Mutational analysis of a nanobody designed against the SGT1 homolog B CS domain

The target was the CS domain of protein SGT1 homolog B from Arabidopsis thaliana.

Target sequence: KPMFRHEFYQKPEEAVVTIFAKKVPKENVTVEFGEQILSVVIDVAGEEAYHLQPRLFGKIIPEKCRFEVLSTKVEIRLAKAEIITWASLE

Starting nanobody, numbered sequentially rather than by an antibody scheme: QLQLVESGGGLVQAGGSLRLSCTASGSTIRMGWFRQGPGKEREFVASITWLVGITYYVDSVKGRFTISRDNAKNTLYLQMNSLKSEDTAVYYCAAIGRGGSSKYRHWGKGTRVTVSS

Modelled complex:
Amino acid sequence: KPMFRHEFYQKPEEAVVTIFAKKVPKENVTVEFGEQILSVVIDVAGEEAYHLQPRLFGKIIPEKCRFEVLSTKVEIRLAKAEIITWASLE
Amino acid sequence: QLQLVESGGGLVQAGGSLRLSCTASGSTIRMGWFRQGPGKEREFVASITWLVGITYYVDSVKGRFTISRDNAKNTLYLQMNSLKSEDTAVYYCAAIGRGGSSKYRHWGKGTRVTVSS
């Protein structure tokens, strides 16, 4: 039973991952991108860290990927390296 | 305020090597090198992530440049080998801090690299 749930949707050029982590301090969120790697670590006081580290279905362009920590969620935008539909996030 | 201080630039003959350094005063999640040649816009060169250490390079420097970091010294490096005249630029250290977004908001003053033929 994961601490936070996530959702995935996509456009031809990008995949969007949303993690429903409410009121998490910005400094506690680490998002790192590799060419087929997403790594999200969220430190939560008094608990084990939350990890979302899928091996992505397709390749991405790390320097074009973005994330933002919002009050109700962490939103991650993955720039696809190839314009293909992903069958799933992983 | 996160401060970045570069060093290691200079004049070098084509085919030669230089090693750039950048010391950060605080915590980051990703650091990178950018460069700006005469009359050009600033362009990405290479980046490395803090936690996992994932590297990424622009195609024109792959195989010639190596980005690395020393976590204990909070220092970013760029080893530049097989330098070409088109590598002539001011090189900037840049960082994404822990402010909750993926923007490079912190920049050094730059260090000049000149590659002579």

All structures and binding effects were computed, and none was tested by experiment.

(1) The first trial evaluated Arg98→Asn. This binder was predicted to bind far more weakly than the starting design, which served as the baseline. Arg98 had rested against target Glu27 and hydrogen-bonded to its backbone and to target Thr30. The mutant could not be placed reliably on the target, perhaps because asparagine was too short to reach these partners.

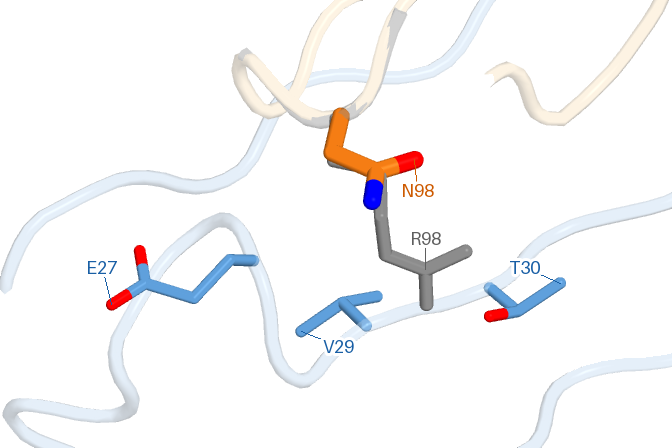
Arg98→Asn with target Glu27, Val29 and Thr30, showing the old side chain in gray, the new one in orange and the target residues in blue. These views use one predicted model apiece and draw its polar contacts as dashes; the text counts only contacts that most of the models share.

(2) The predicted outcome of Thr49→Ser + Leu51→Asp + Lys103→Glu was a large loss of binding. Thr49 and Leu51 had both hydrogen-bonded to target Glu32, and Leu51 had also covered target Thr30 and Val41, whereas Lys103 had no consistent partner. No dependable binding mode emerged. An aspartate between a nonpolar patch and a glutamate was a plausible cause, although the mutations were not separated.

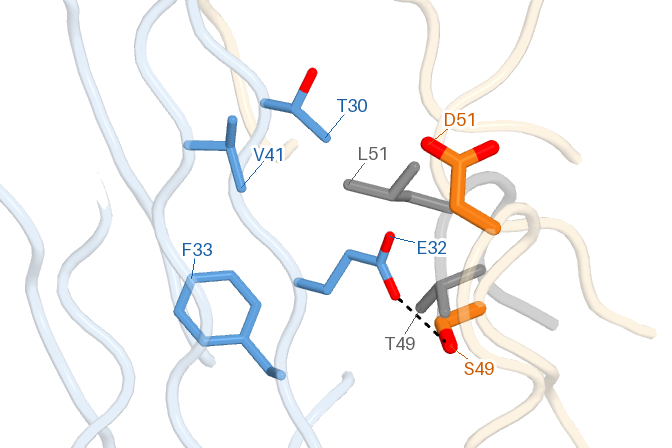
Leu51→Asp + Thr49→Ser with target Thr30, Glu32, Phe33 and Val41.

(3) For Ser101→Gly + Ser102→Asn, the computed verdict was a loss. Position 101 only grazed target Phe67 in either form. Asn102 gave up the serine's contacts with Phe67, including a hydrogen bond between backbones, and instead lay against target Phe33, Cys65 and Arg66, hydrogen-bonding to Pro62, Cys65 and Arg66. Binder Arg30 and Lys103 also gained contacts, but Ile29 left target Thr30, and Leu51 left both Thr30 and Val41. In this background, the rearrangement apparently cost more than it returned.

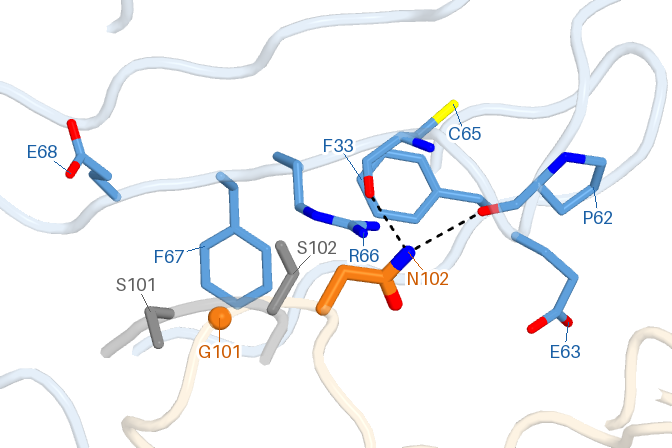
Ser101→Gly + Ser102→Asn with target Phe33, Pro62, Cys65, Arg66 and Phe67.

(4) Ser102→Gly was evaluated next. This binder was expected to bind much more weakly than the baseline. The serine had fitted against target Arg66 and Phe67 and hydrogen-bonded to the Phe67 backbone, and without it the binder's position was uncertain. Glycine can still form backbone bonds, so the missing side chain or a more flexible loop may have been responsible.

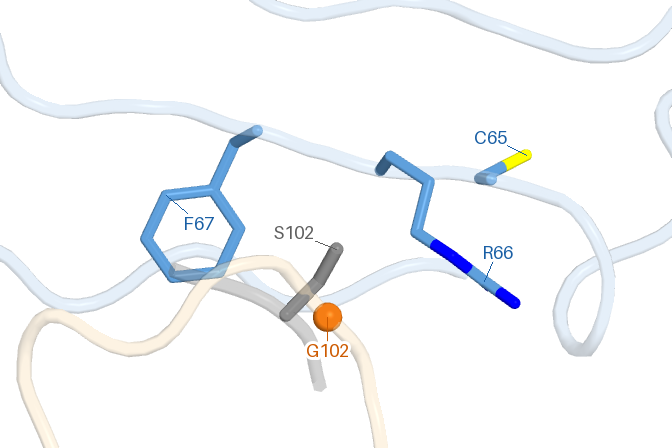
Ser102→Gly with target Cys65, Arg66 and Phe67.

(5) The modeled outcome of Ile54→Asn was a steep drop in binding. Ile54 had nestled against target Phe33, Gly34 and Ile37, and the mutant gave no well-defined complex. Since the two side chains are similar in size, the likely difficulty was a polar amide on a largely hydrophobic surface.

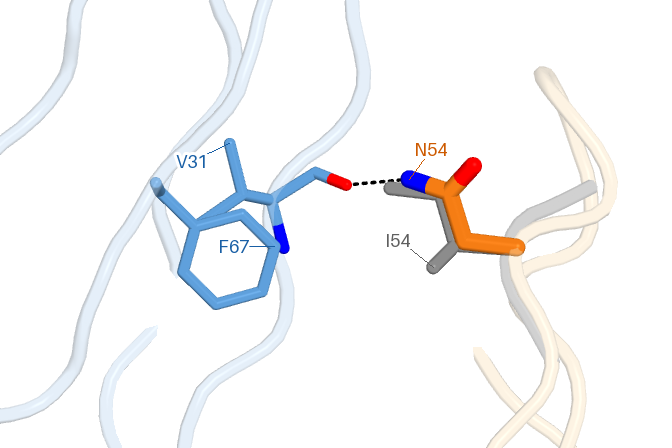
Ile54→Asn, with the old binder superimposed on the new pose, beside target Val31 and Phe67.

(6) Leu51→Phe + Val52→Ile was assessed, and the predicted verdict was a large loss. Both positions kept their backbone hydrogen bonds to target Glu32, and Ile52 touched that residue as valine had. Phe51 stayed on target Thr30 but exchanged Val41 for Glu32. Although binder Arg30 gained a bond to the backbone of target Pro62, Thr49 lost its hydrogen bond to Glu32, and Ile29 and Tyr56 parted from target Thr30 and Glu35, respectively. The bulky ring may have unsettled the interface, but this trial did not isolate it.

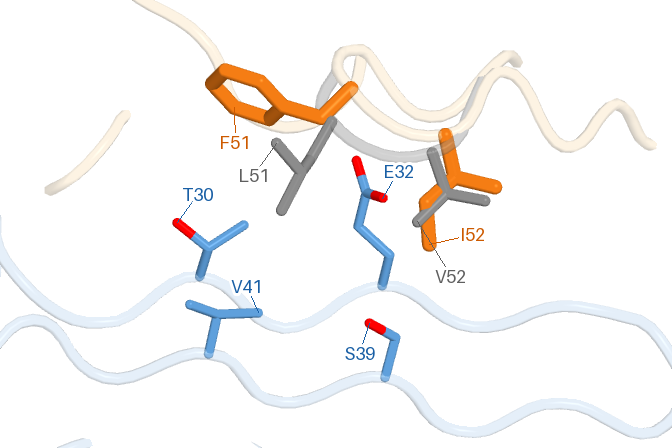
Leu51→Phe + Val52→Ile with target Thr30, Glu32, Ser39 and Val41.

(7) Evaluation of Trp50→Ile gave a binder predicted to bind about as strongly as the baseline. Both residues made the same backbone hydrogen bond to target Glu32, suggesting that the indole ring contributed little. The mutation was not adopted.

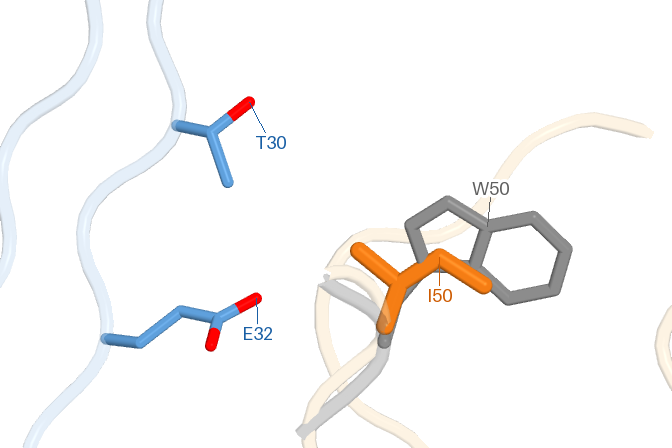
Trp50→Ile with target Thr30 and Glu32.

(8) The outcome of Leu51→Ser + Ile54→Arg was a large loss of predicted binding. Leu51 had contacted target Thr30 and Val41, and Ile54 the patch around target Phe33 and Ile37. With a small hydroxyl and a long charged group in their places, the binder found no convincing orientation. Losing nonpolar contact at either site could have accounted for this.

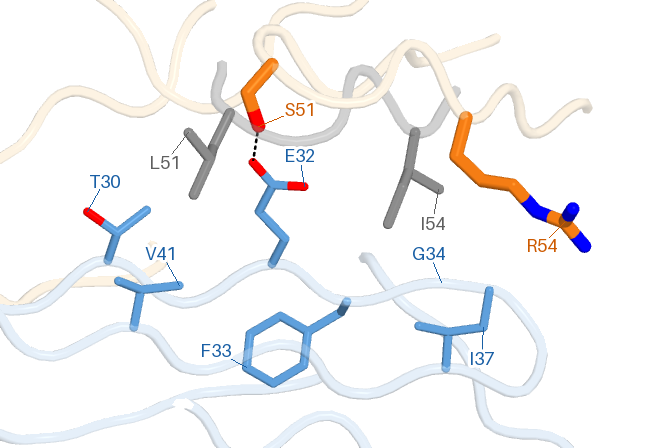
Leu51→Ser + Ile54→Arg with target Thr30, Glu32, Phe33, Gly34, Ile37 and Val41.

(9) For Thr49→Tyr + Ser101→Trp, the modeled verdict was a severe loss. Thr49 had touched and hydrogen-bonded to target Glu32, while Ser101 had merely brushed target Phe67. The new complex was too uncertain to assign contacts. Either aromatic ring might have crowded a space suited to a small residue.

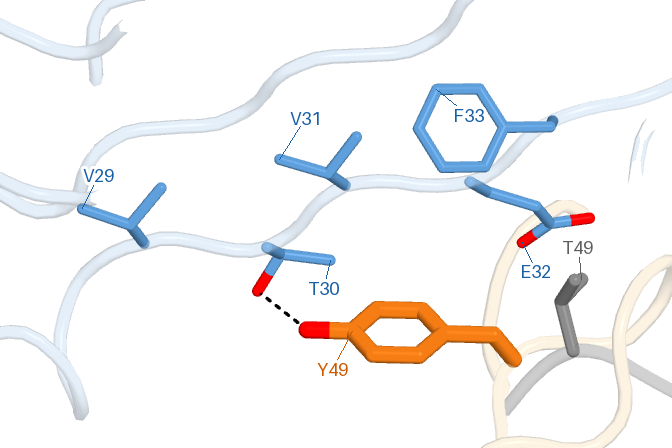
Thr49→Tyr with target Val29, Thr30, Val31, Glu32 and Phe33.

(10) Leu51→Asn + Gly100→Tyr was evaluated. This binder was computed to bind far more weakly than the baseline. Leu51 had supplied nonpolar contact with target Thr30 and Val41, and the backbone of Gly100 had paired with that of target Val69. No reliable placement was found. Added polarity at 51, or added bulk and reduced backbone freedom at 100, may have been the cause.

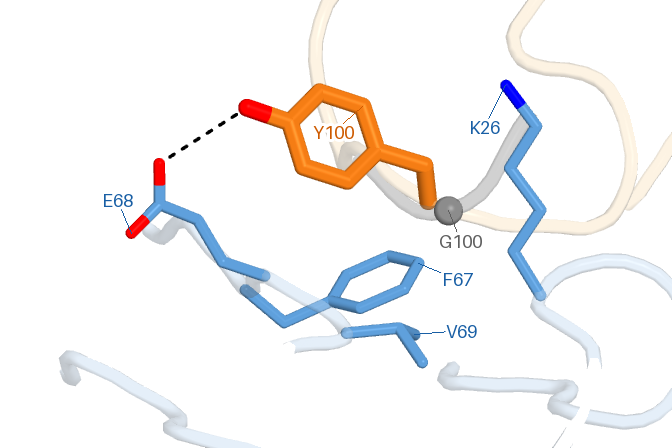
Gly100→Tyr with target Lys26, Phe67, Glu68 and Val69.

(11) The expected outcome of Ser102→Gln was a large loss of binding. Serine had sat close to target Arg66 and Phe67, whereas the mutant had no clear binding mode. Glutamine can also form hydrogen bonds, but it was probably too long to fit so near the target strand.

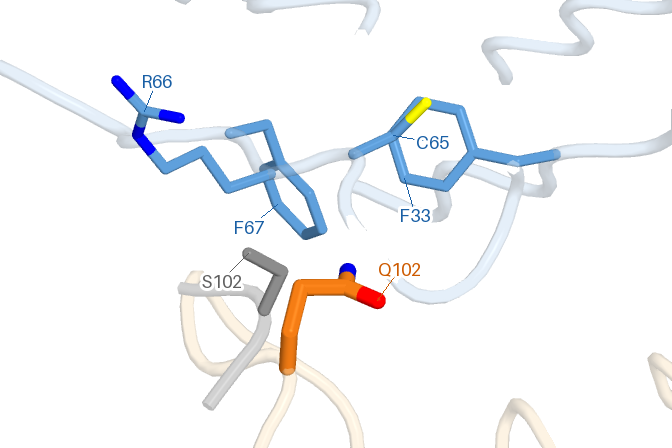
Ser102→Gln with target Phe33, Cys65, Arg66 and Phe67.

(12) Ser47→Asn was assessed, and the computed verdict was a heavy loss. Ser47 had hydrogen-bonded to target Glu63, a helical residue also engaged by binder Arg30, Phe44, Tyr56 and Tyr104. The mutant could not be positioned with confidence, which suggested that this crowded site had little room for a larger side chain.

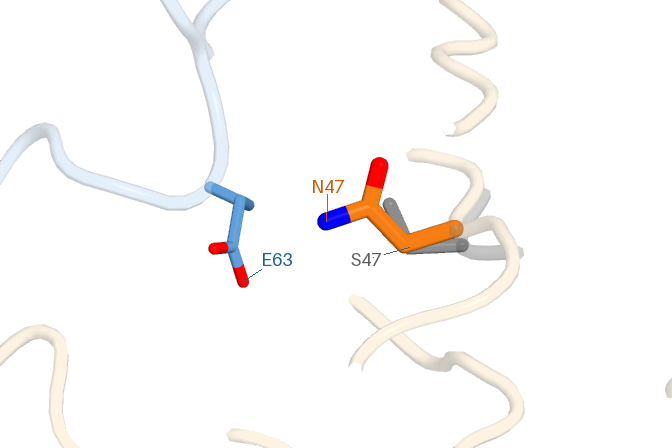
Ser47→Asn with target Glu63.

(13) Val52→Ile + Lys103→Glu was evaluated. This binder was predicted to bind more strongly than the baseline, which was still the starting design. The contacts did not explain the gain: Ile52 retained the valine's packing and backbone bond with target Glu32, and neither residue at 103 steadily touched the target. Neither mutation could be credited alone, though the result hinted that their companion mutations had caused the losses in trials 2 and 6. Both were carried into the new baseline.

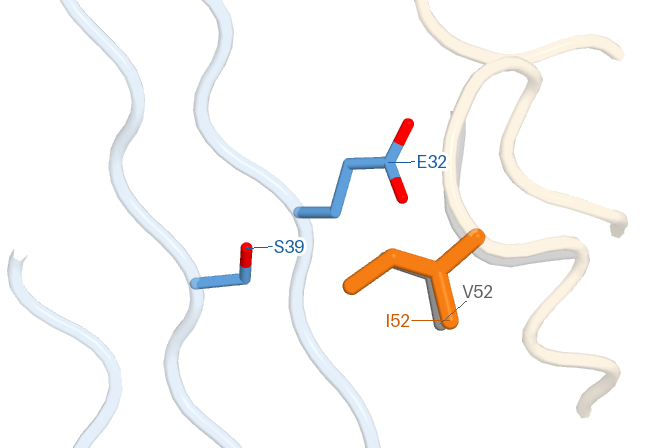
Val52→Ile with target Glu32 and Ser39.

(14) The predicted outcome of Ile54→Phe + Ser101→Gly + Ser102→Asn was a gain in binding. Phe54 preserved the contacts with target Phe33, Gly34 and Ile37 and extended to Glu32 and Ser39, while binder Tyr56 reached target Ile61. Gly101 only skimmed target Phe67. Asn102 stayed against target Arg66 and Phe67 and kept a hydrogen bond to the Phe67 backbone. However, the bonds between backbones at binder positions 100 and 102 disappeared, as did the contacts of Ile29 with target Thr30 and Phe67. Because the same mutations at 101 and 102 had been unfavorable in trial 3, broader aromatic packing was a plausible source of the gain, but the baseline and the contacts of Asn102 also differed. All three mutations were retained.

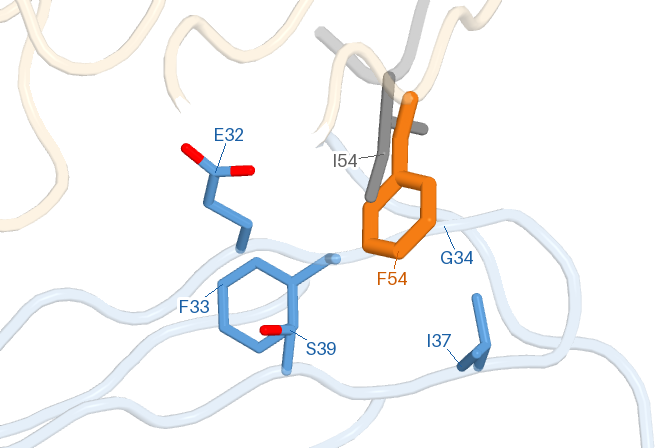
Ile54→Phe with target Glu32, Phe33, Gly34, Ile37 and Ser39.

(15) For Ile52→Lys, the modeled verdict was a slight gain. Lys52 kept the backbone hydrogen bond to target Glu32 but lay against target Ser39 instead, and it added a hydrogen bond to target Gln53. Its long, amine-tipped side chain probably helped by reaching a polar partner unavailable to isoleucine. The mutation was kept.

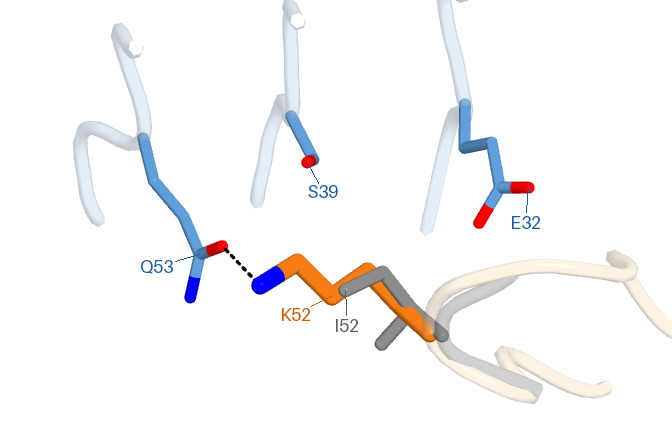
Ile52→Lys with target Glu32, Ser39 and Gln53.

The best design carried Val52→Lys + Ile54→Phe + Ser101→Gly + Ser102→Asn + Lys103→Glu. It was predicted to bind far better than the starting nanobody, and its interface was modeled with confidence.

Final sequence: QLQLVESGGGLVQAGGSLRLSCTASGSTIRMGWFRQGPGKEREFVASITWLKGFTYYVDSVKGRFTISRDNAKNTLYLQMNSLKSEDTAVYYCAAIGRGGGNEYRHWGKGTRVTVSS

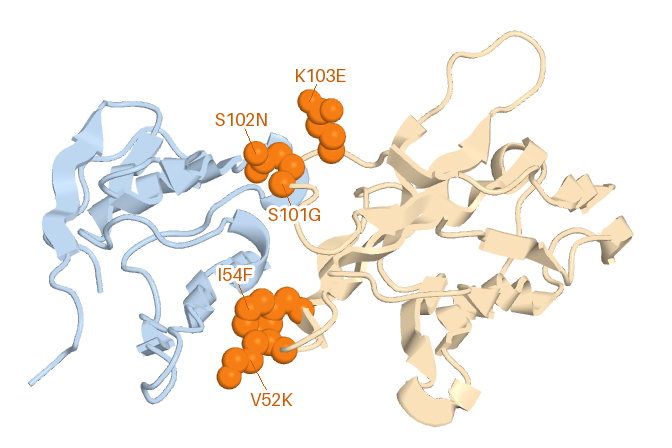
The final complex, with the target in pale blue, the binder in pale orange and the side chains that differ from the start as orange spheres.

Overall, the predictions favored a binder that engaged two target glutamates and the hydrophobic patch formed by Phe33, Gly34 and Ile37. Target Glu63 was held by a salt bridge from Arg30, hydrogen bonds from Tyr104 and the small Ser47, and the rings of Phe44 and Tyr56. Target Glu32 was held by Thr49 and the binder backbone at positions 50 to 52, where isoleucine was tolerated at 50 and lysine was slightly preferred to isoleucine at 52. The patch suited a nonpolar residue at binder position 54, phenylalanine in the best design. Beside target Arg66 and Phe67, position 102 suited a compact polar residue: serine or, depending on the accompanying mutations, asparagine.

The predictions disfavored asparagine at binder positions 47, 54 and 98, and glycine or glutamine at 102. Replacing Leu51, or placing large aromatics at 49, 100 or 101, was also unfavorable, though tested only in combinations. Retaining Leu51 and Arg98 therefore appeared the safer choice, even though their original side-chain contacts were not evident in the final interface.